Designing a minibinder for a FeoA domain protein

The target was a FeoA domain protein from Veillonellaceae, and the starting design was an 80-residue minibinder. Every structure and binding effect described here was computed, and none was measured.

Target sequence: MPLSMLQRGESGVVKSIHGKQKDIRHLADLGVVVGATVKAVNEIEGNIIIEVKGSRLAMNKIMANRIILDV

Starting design: DEVLDDAEHERLIRRVASDFAREQRAKARSPRDLRHVRIQVEHVRQIARSAARRIPRRRAFLAALRRIVEAFKDAIVVPN

The predicted pose of the binder on its target:
């Protein structure tokens, strides 16, 4: 299930991350790696706010679509 | 409740983005933090302009700007 479809308050475990290598590396630097737990905190104006490893990240739906979760 | 034209929307966005930038810069501890503030502020402006196209009334638009600022003040923006 893409991260973009996660409802507020729901959590999932990252199963796979797709896209350009630089984007995958950038997400990994921020703690978004396969096996990481992410929680949807909020959505505002087409951006999803997630919590991962105690930090909050904001991304657009295009980026969120590339992150596939197991829920 | 006042209906905003384009110039009025832009003036409010500029004011809110300026206040947001000042608050985030006051928290910055390093040049890396300041680079992140620039990304945050630009993202807030872009989203605020998107909201302006949907929300013509002043009170509702100001409420949207407050929500945008609150959502992004503690978040790291992942650039696309």
């Amino acid at each position: 299930m893409p991260l973009s479809m996660l409802q507020r308050g729901e959590s999932g475990v990252v199963k796979s991350i797709h896209g350009k290598q630089k984007d995958i590396r950038h997400l990994a630097d921020l703690g978004v790696v396969v096996g990481a737990t992410v929680k949807a905190v909020n959505e505002i104006e087409g951006n999803i706010i997630i919590e991962v490893k105690g930090s909050r990240l904001a991304m657009n739906k295009i980026m969120a679509n590339r992150i596939i979760l197991d829920v | 409740d006042e209906v905003l034209d384009d110039a009025e929307h832009e003036r409010l966005i500029r004011r809110v983005a300026s206040d947001f930038a000042r608050e985030q810069r006051a928290k910055a501890r390093s040049p890396r933090d300041l680079r992140h503030v620039r990304i945050q502020v630009e993202h807030v402006r872009q989203i605020a302009r998107s909201a302006a196209r949907r929300i013509p009334r002043r009170r509702a638009f100001l409420a949207a700007l407050r929500r945008i600022v609150e959502a992004f003040k503690d978040a790291i923006v992942v650039p696309n």

The binder met the target with two helices and its C-terminal tail. On helix 2, H43 hydrogen-bonded to target N47, while I47 lay against target E45 and R54 formed a salt bridge with it. On helix 3, I68, A71 and F72 gathered around target I44, with I68 also reaching target E45 and F72 reaching target N47 and A58.

The tail ran alongside a target strand, making backbone hydrogen bonds from I76 to target R56 and A58, and from V78 to target A58. The side chains of I76 and V78 covered a hydrophobic patch formed by target L27, L30, L57, M59 and M63. On either side, binder A75 rested on target R56 and binder P79 on target H26.

Each step mutated the current lead, meaning the best binder design so far, and was compared with it.

Step 1. For the A51V variant, predicted binding to the target improved. Alanine on helix 2 had only grazed target E45, whereas valine settled against it, although binder I68 lost its own contact with that glutamate. The larger side chain probably filled space beside the nonpolar stem of target E45. This variant became the current lead.

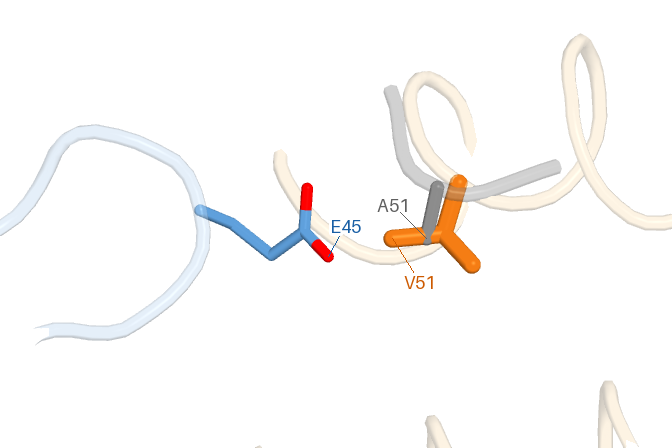
A51V beside target E45, with the old side chain in gray, the new one in orange and the target in blue. Throughout, dashed lines are the polar contacts of just the one model drawn; the text counts only contacts that most of the models share.

Step 2. The double mutation A71V and F72R was classed as strongly reducing predicted affinity. Both original residues had touched target I44, and the variant could not be placed reliably on the target. Exchanging an aromatic ring for a charge on a nonpolar surface is a plausible cause, but crowding by valine could also have contributed.

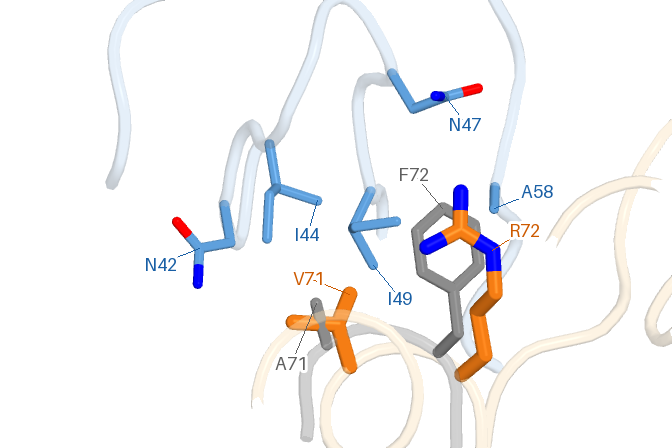
A71V and F72R with target N42, I44, N47, I49 and A58.

Step 3. Under A75L, modelled binding was greatly impaired. Leucine kept alanine's contact with target R56 and extended to target I49 and A58, but binder A71 came away from target I44. The extra bulk may have propped the end of helix 3 off the surface. Touching more of the target does not guarantee a better fit.

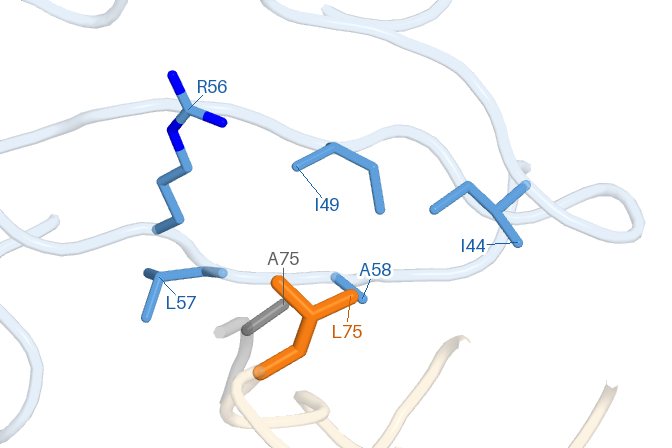
A75L among target I44, I49, R56, L57 and A58.

Step 4. Given I47R, the binder was expected to bind much worse. Arginine lay against target E45 as isoleucine had and added a hydrogen bond to its backbone. Binder I68 regained target E45, while binder N80 lost a contact with target N60. These changes do not readily explain so large a drop, though confining a long, charged side chain may have been costly.

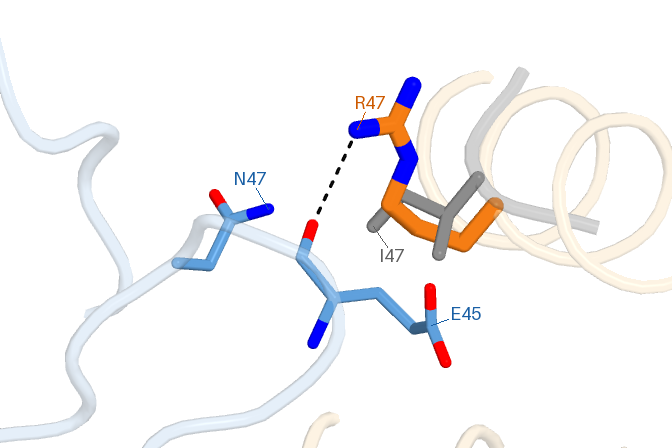
I47R next to target E45 and N47.

Step 5. For the variant with A75G and V78S, computed binding deteriorated sharply. No dependable bound arrangement emerged. Glycine removed the methyl group that had met target R56 and probably loosened the tail, while serine put a polar group where valine had met target L57, M59 and M63. Either could have been responsible.

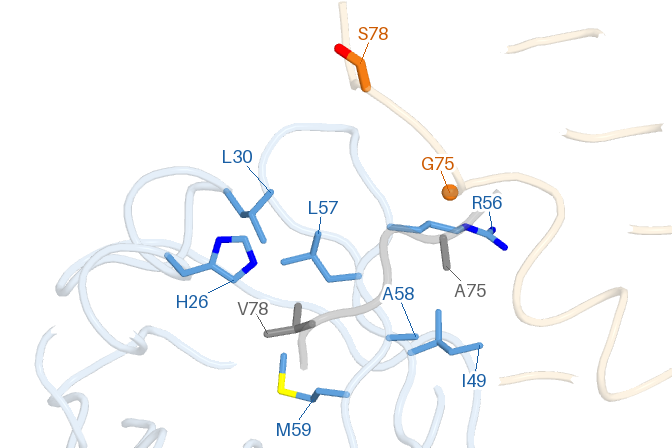
A75G and V78S, laid onto the earlier design's pose, near target H26, L30, I49 and R56 through M59.

Step 6. The mutation D74T fell into the affinity-reducing class in the prediction. Aspartate and threonine both made only glancing contact with target R56, so the contacts offer little explanation. The negative charge may have attracted that arginine from a distance.

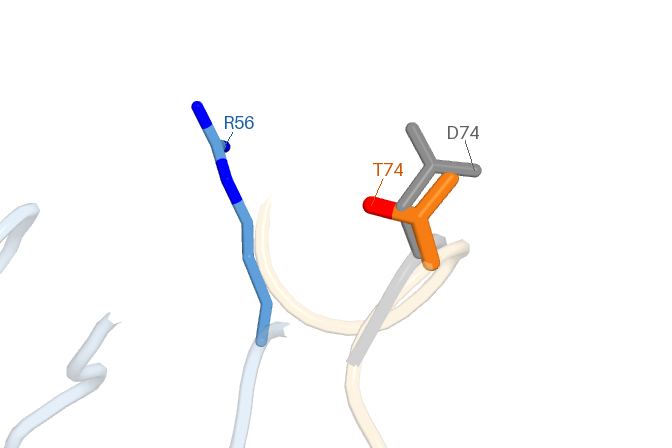
D74T beside target R56.

Step 7. With F72L and I76M together, predicted binding was severely impaired. Phenylalanine had spanned target I44, N47 and A58, but leucine merely brushed A58. Methionine kept the backbone hydrogen bonds and the contact with target L30, yet lost target L57. Both positions gave up hydrophobic contact, so neither can take the blame alone.

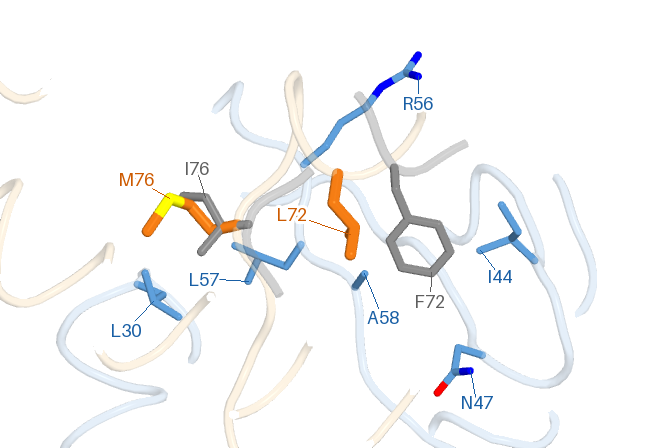
F72L and I76M with target L30, I44, N47, R56, L57 and A58.

Step 8. With P79W, the binder was predicted to bind less well. Proline had sat against target H26, whereas tryptophan only skimmed target D23, H26 and M63, and binder N80 lost target N60. The large ring apparently found no snug site, and proline's restraint on the backbone may also have been missed.

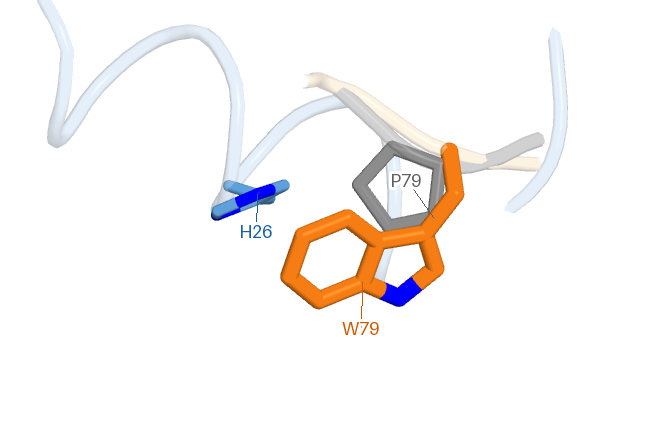
P79W next to target H26.

Step 9. For the variant carrying D5S and I47L, modelled binding improved. Position 5 had no lasting contact with the target before or after. Leucine took isoleucine's place against target E45, and binder I68 returned to that glutamate, while binder N80 left target N60. Leucine's shape may have suited the shared surface better, though this step alone could not separate the mutations. Both were carried into the current lead.

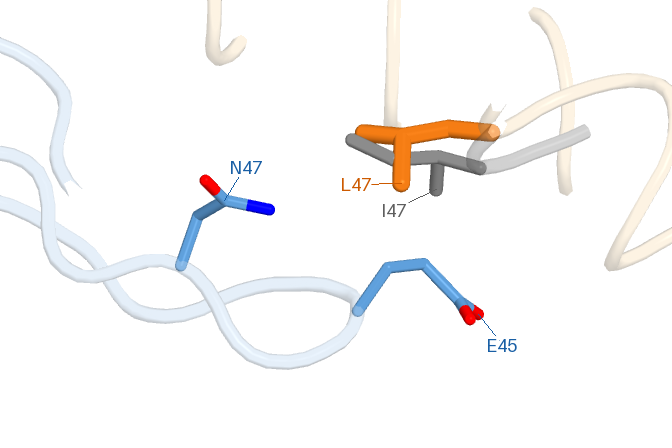
I47L with target E45 and N47.

Step 10. The reversal L47I was classed as lowering predicted affinity. Isoleucine still touched target E45, but binder I68 no longer did. Because S5 stayed in place, this comparison isolated a preference for leucine at position 47. The two residues are the same size, so leucine's branching farther from the backbone probably fitted the helix and its neighbours better. L47 stayed.

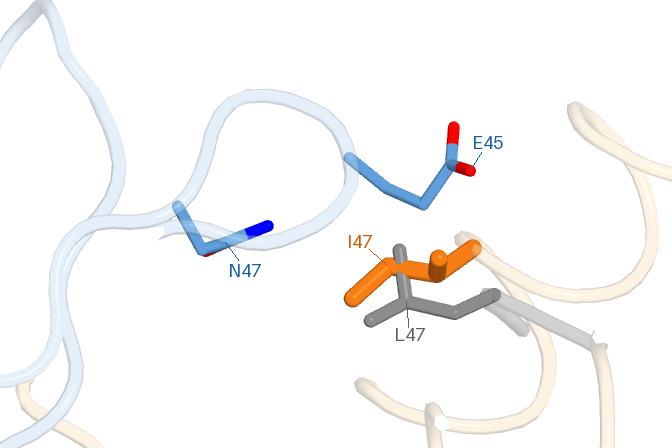
L47I with target E45 and N47.

Step 11. Under I68Y and A75W, computed binding was heavily impaired. Isoleucine had lain against target I44 and E45, and alanine against target R56, but the variant had no trustworthy position on the target. Two large rings probably overfilled the interface. That would agree with the result for A75L, although tyrosine's share is unknown.

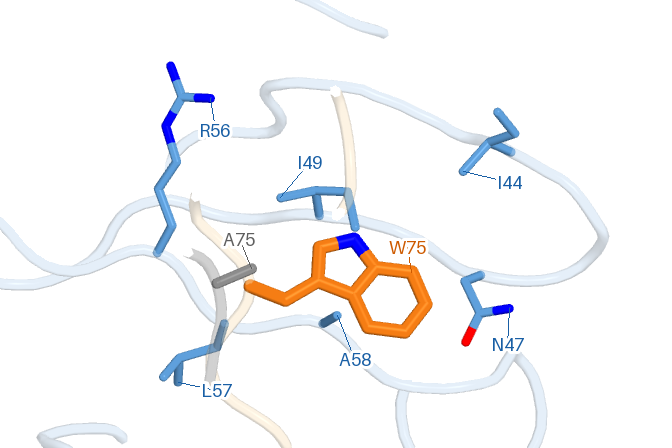
A75W, laid onto the earlier design's pose, among target I44, N47, I49, R56, L57 and A58.

Step 12. Given A64R, the binder was expected to bind better. Alanine on helix 3 had made no sustained contact, whereas arginine reached target E45 and formed a salt bridge. Binder R67 also came to rest on target I44. Unlike arginine at position 47, this one supplied a charge without replacing a hydrophobic contact, which may explain the difference. A64R joined the current lead.

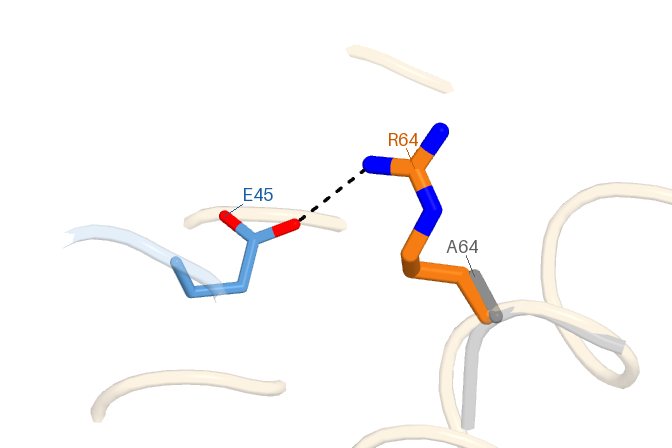
A64R beside target E45.

Step 13. For the I76D and V78L variant, predicted binding deteriorated steeply. Aspartate kept the backbone hydrogen bonds but lost target L30 and L57, and binder F72 slipped off target I44. Leucine retained valine's contacts and added target H26, while binder N80 gained a hydrogen bond to target N60. A charge beside the hydrophobic patch seems the likelier problem, but neither mutation was tried alone.

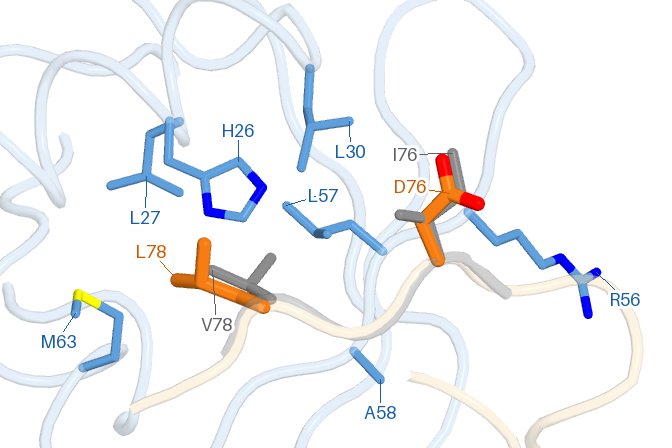
I76D and V78L with target H26, L27, L30, R56, L57, A58 and M63.

Step 14. The pair I76F and N80T was predicted to be affinity-reducing. Phenylalanine preserved the backbone bonds and the contacts with target L30 and L57. Asparagine had lightly touched target N60, M63 and R66, and threonine grazed only N60. Such similar contacts leave the cause unclear.

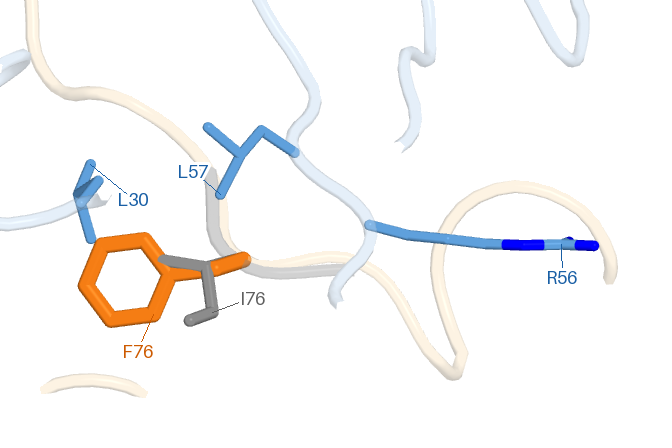
I76F near target L30, R56 and L57.

Step 15. Modelled binding under L47K and D74N was impaired. Lysine stayed against target E45 and hydrogen-bonded to its backbone, while binder R67 lost target I44. Asparagine, like aspartate, remained at the fringe of target R56. Both mutations echoed earlier setbacks, one adding a charge at position 47 and the other removing one at 74, so both may have contributed.

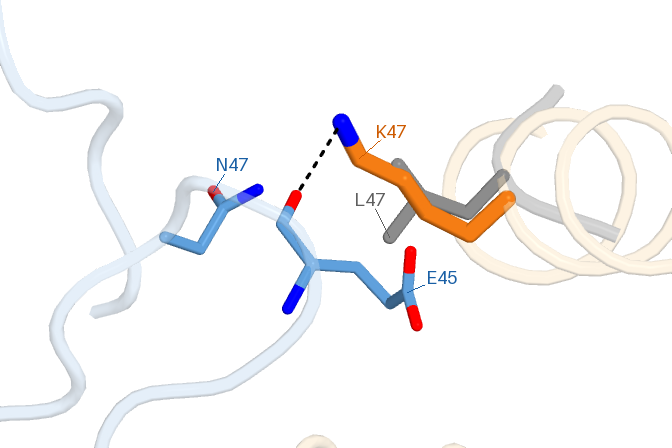
L47K next to target E45 and N47.

Step 16. With the reversal V51A, the binder was predicted to bind far worse. Alanine could not maintain valine's contact with target E45, and binder R67 left target I44, although binder V78 picked up target L57. This supported the inference from step 1 that valine filled useful space, even with L47 and R64 now present.

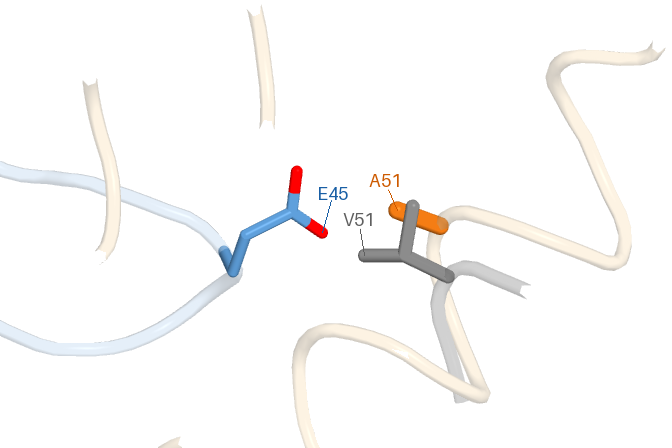
V51A beside target E45.

Step 17. For the I76V variant, computed binding stayed about the same. Valine kept the contacts with target L30 and L57 and the backbone bonds to target R56 and A58. Both residues branch close to the backbone and suit an extended chain, and isoleucine's extra carbon seemed dispensable. The current lead kept I76.

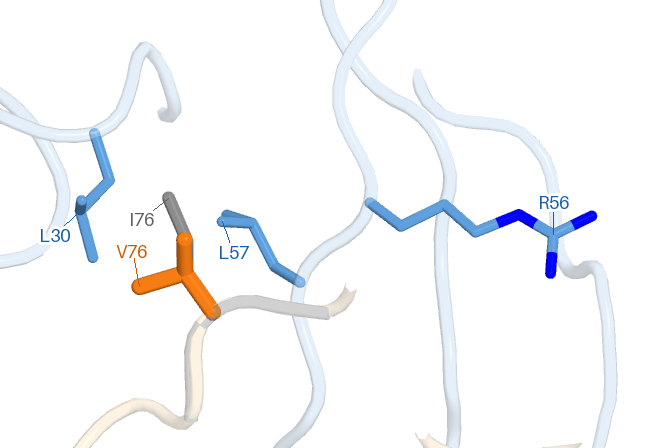
I76V near target L30, R56 and L57.

Step 18. The mutation V77L was classed as weakening predicted affinity. Leucine made fuller contact with target A58 than valine had, and binder V78 gained target L57, so the contacts do not account for the decline. Valine's preference for a strand-like backbone may have helped hold the tail in shape.

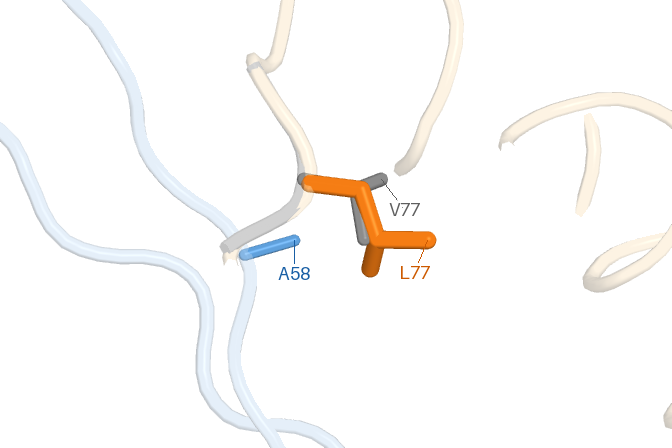
V77L beside target A58.

Step 19. Under I68W and F72L, predicted binding was greatly impaired. Tryptophan kept target I44 but lost target E45, and leucine reduced phenylalanine's broad footprint to a faint touch on target A58. Binder L47 and R67 also parted from target E45 and I44, respectively. Leucine at 72 fell short much as in step 7, but again it came with another mutation.

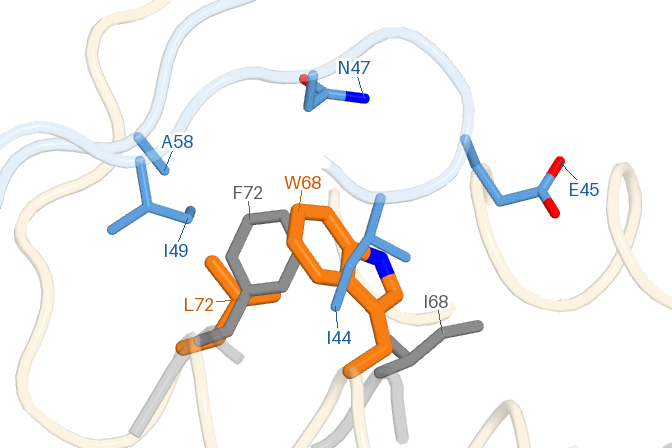
I68W and F72L with target I44, E45, N47, I49 and A58.

The best design overall was the lead from step 12, carrying D5S, I47L, A51V and A64R. Its predicted binding was far better than that of the start, and its interface was modelled with confidence.

Final design: DEVLSDAEHERLIRRVASDFAREQRAKARSPRDLRHVRIQVEHVRQLARSVARRIPRRRAFLARLRRIVEAFKDAIVVPN

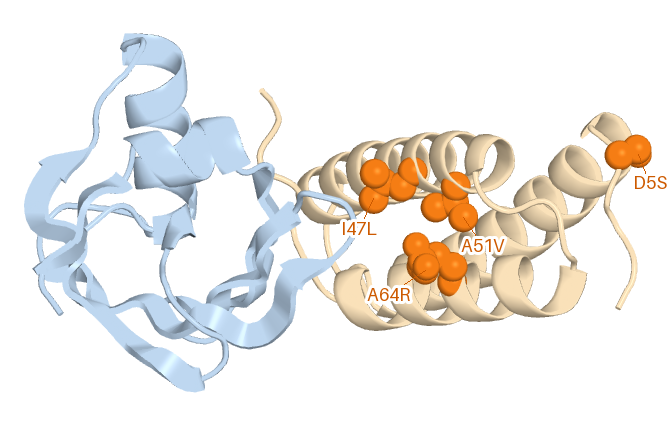
The whole final complex, with the target in pale blue, the binder in pale orange and the side chains that differ from the start as orange spheres.

The predictions favored a binder that surrounds target E45 with both nonpolar and charged partners: leucine at 47 and valine at 51 for close contact, and arginines at 54 and 64 for salt bridges. Beside them, the best design covered target I44 with R67, I68, A71 and the ring of F72, and kept the hydrogen bond from H43 to target N47. Binder H43 and R54 were never varied, and positions 68, 71 and 72 changed only in pairs, so their individual needs are less certain.

In the tail, the predictions favored backbone pairing with target R56 and A58, supported by aspartate at 74, a small alanine at 75, isoleucine or valine at 76, valine at 77 and proline at 79. Valine at 78 also appeared suitable, on the evidence of paired mutations. They argued against a positive charge at 47, shrinking 51, and extra bulk at 75, 77 or 79. More tentatively, they disfavored large rings at 68, loss of the ring at 72, and polar side chains at 76 or 78, where the binder faces the target's hydrophobic patch.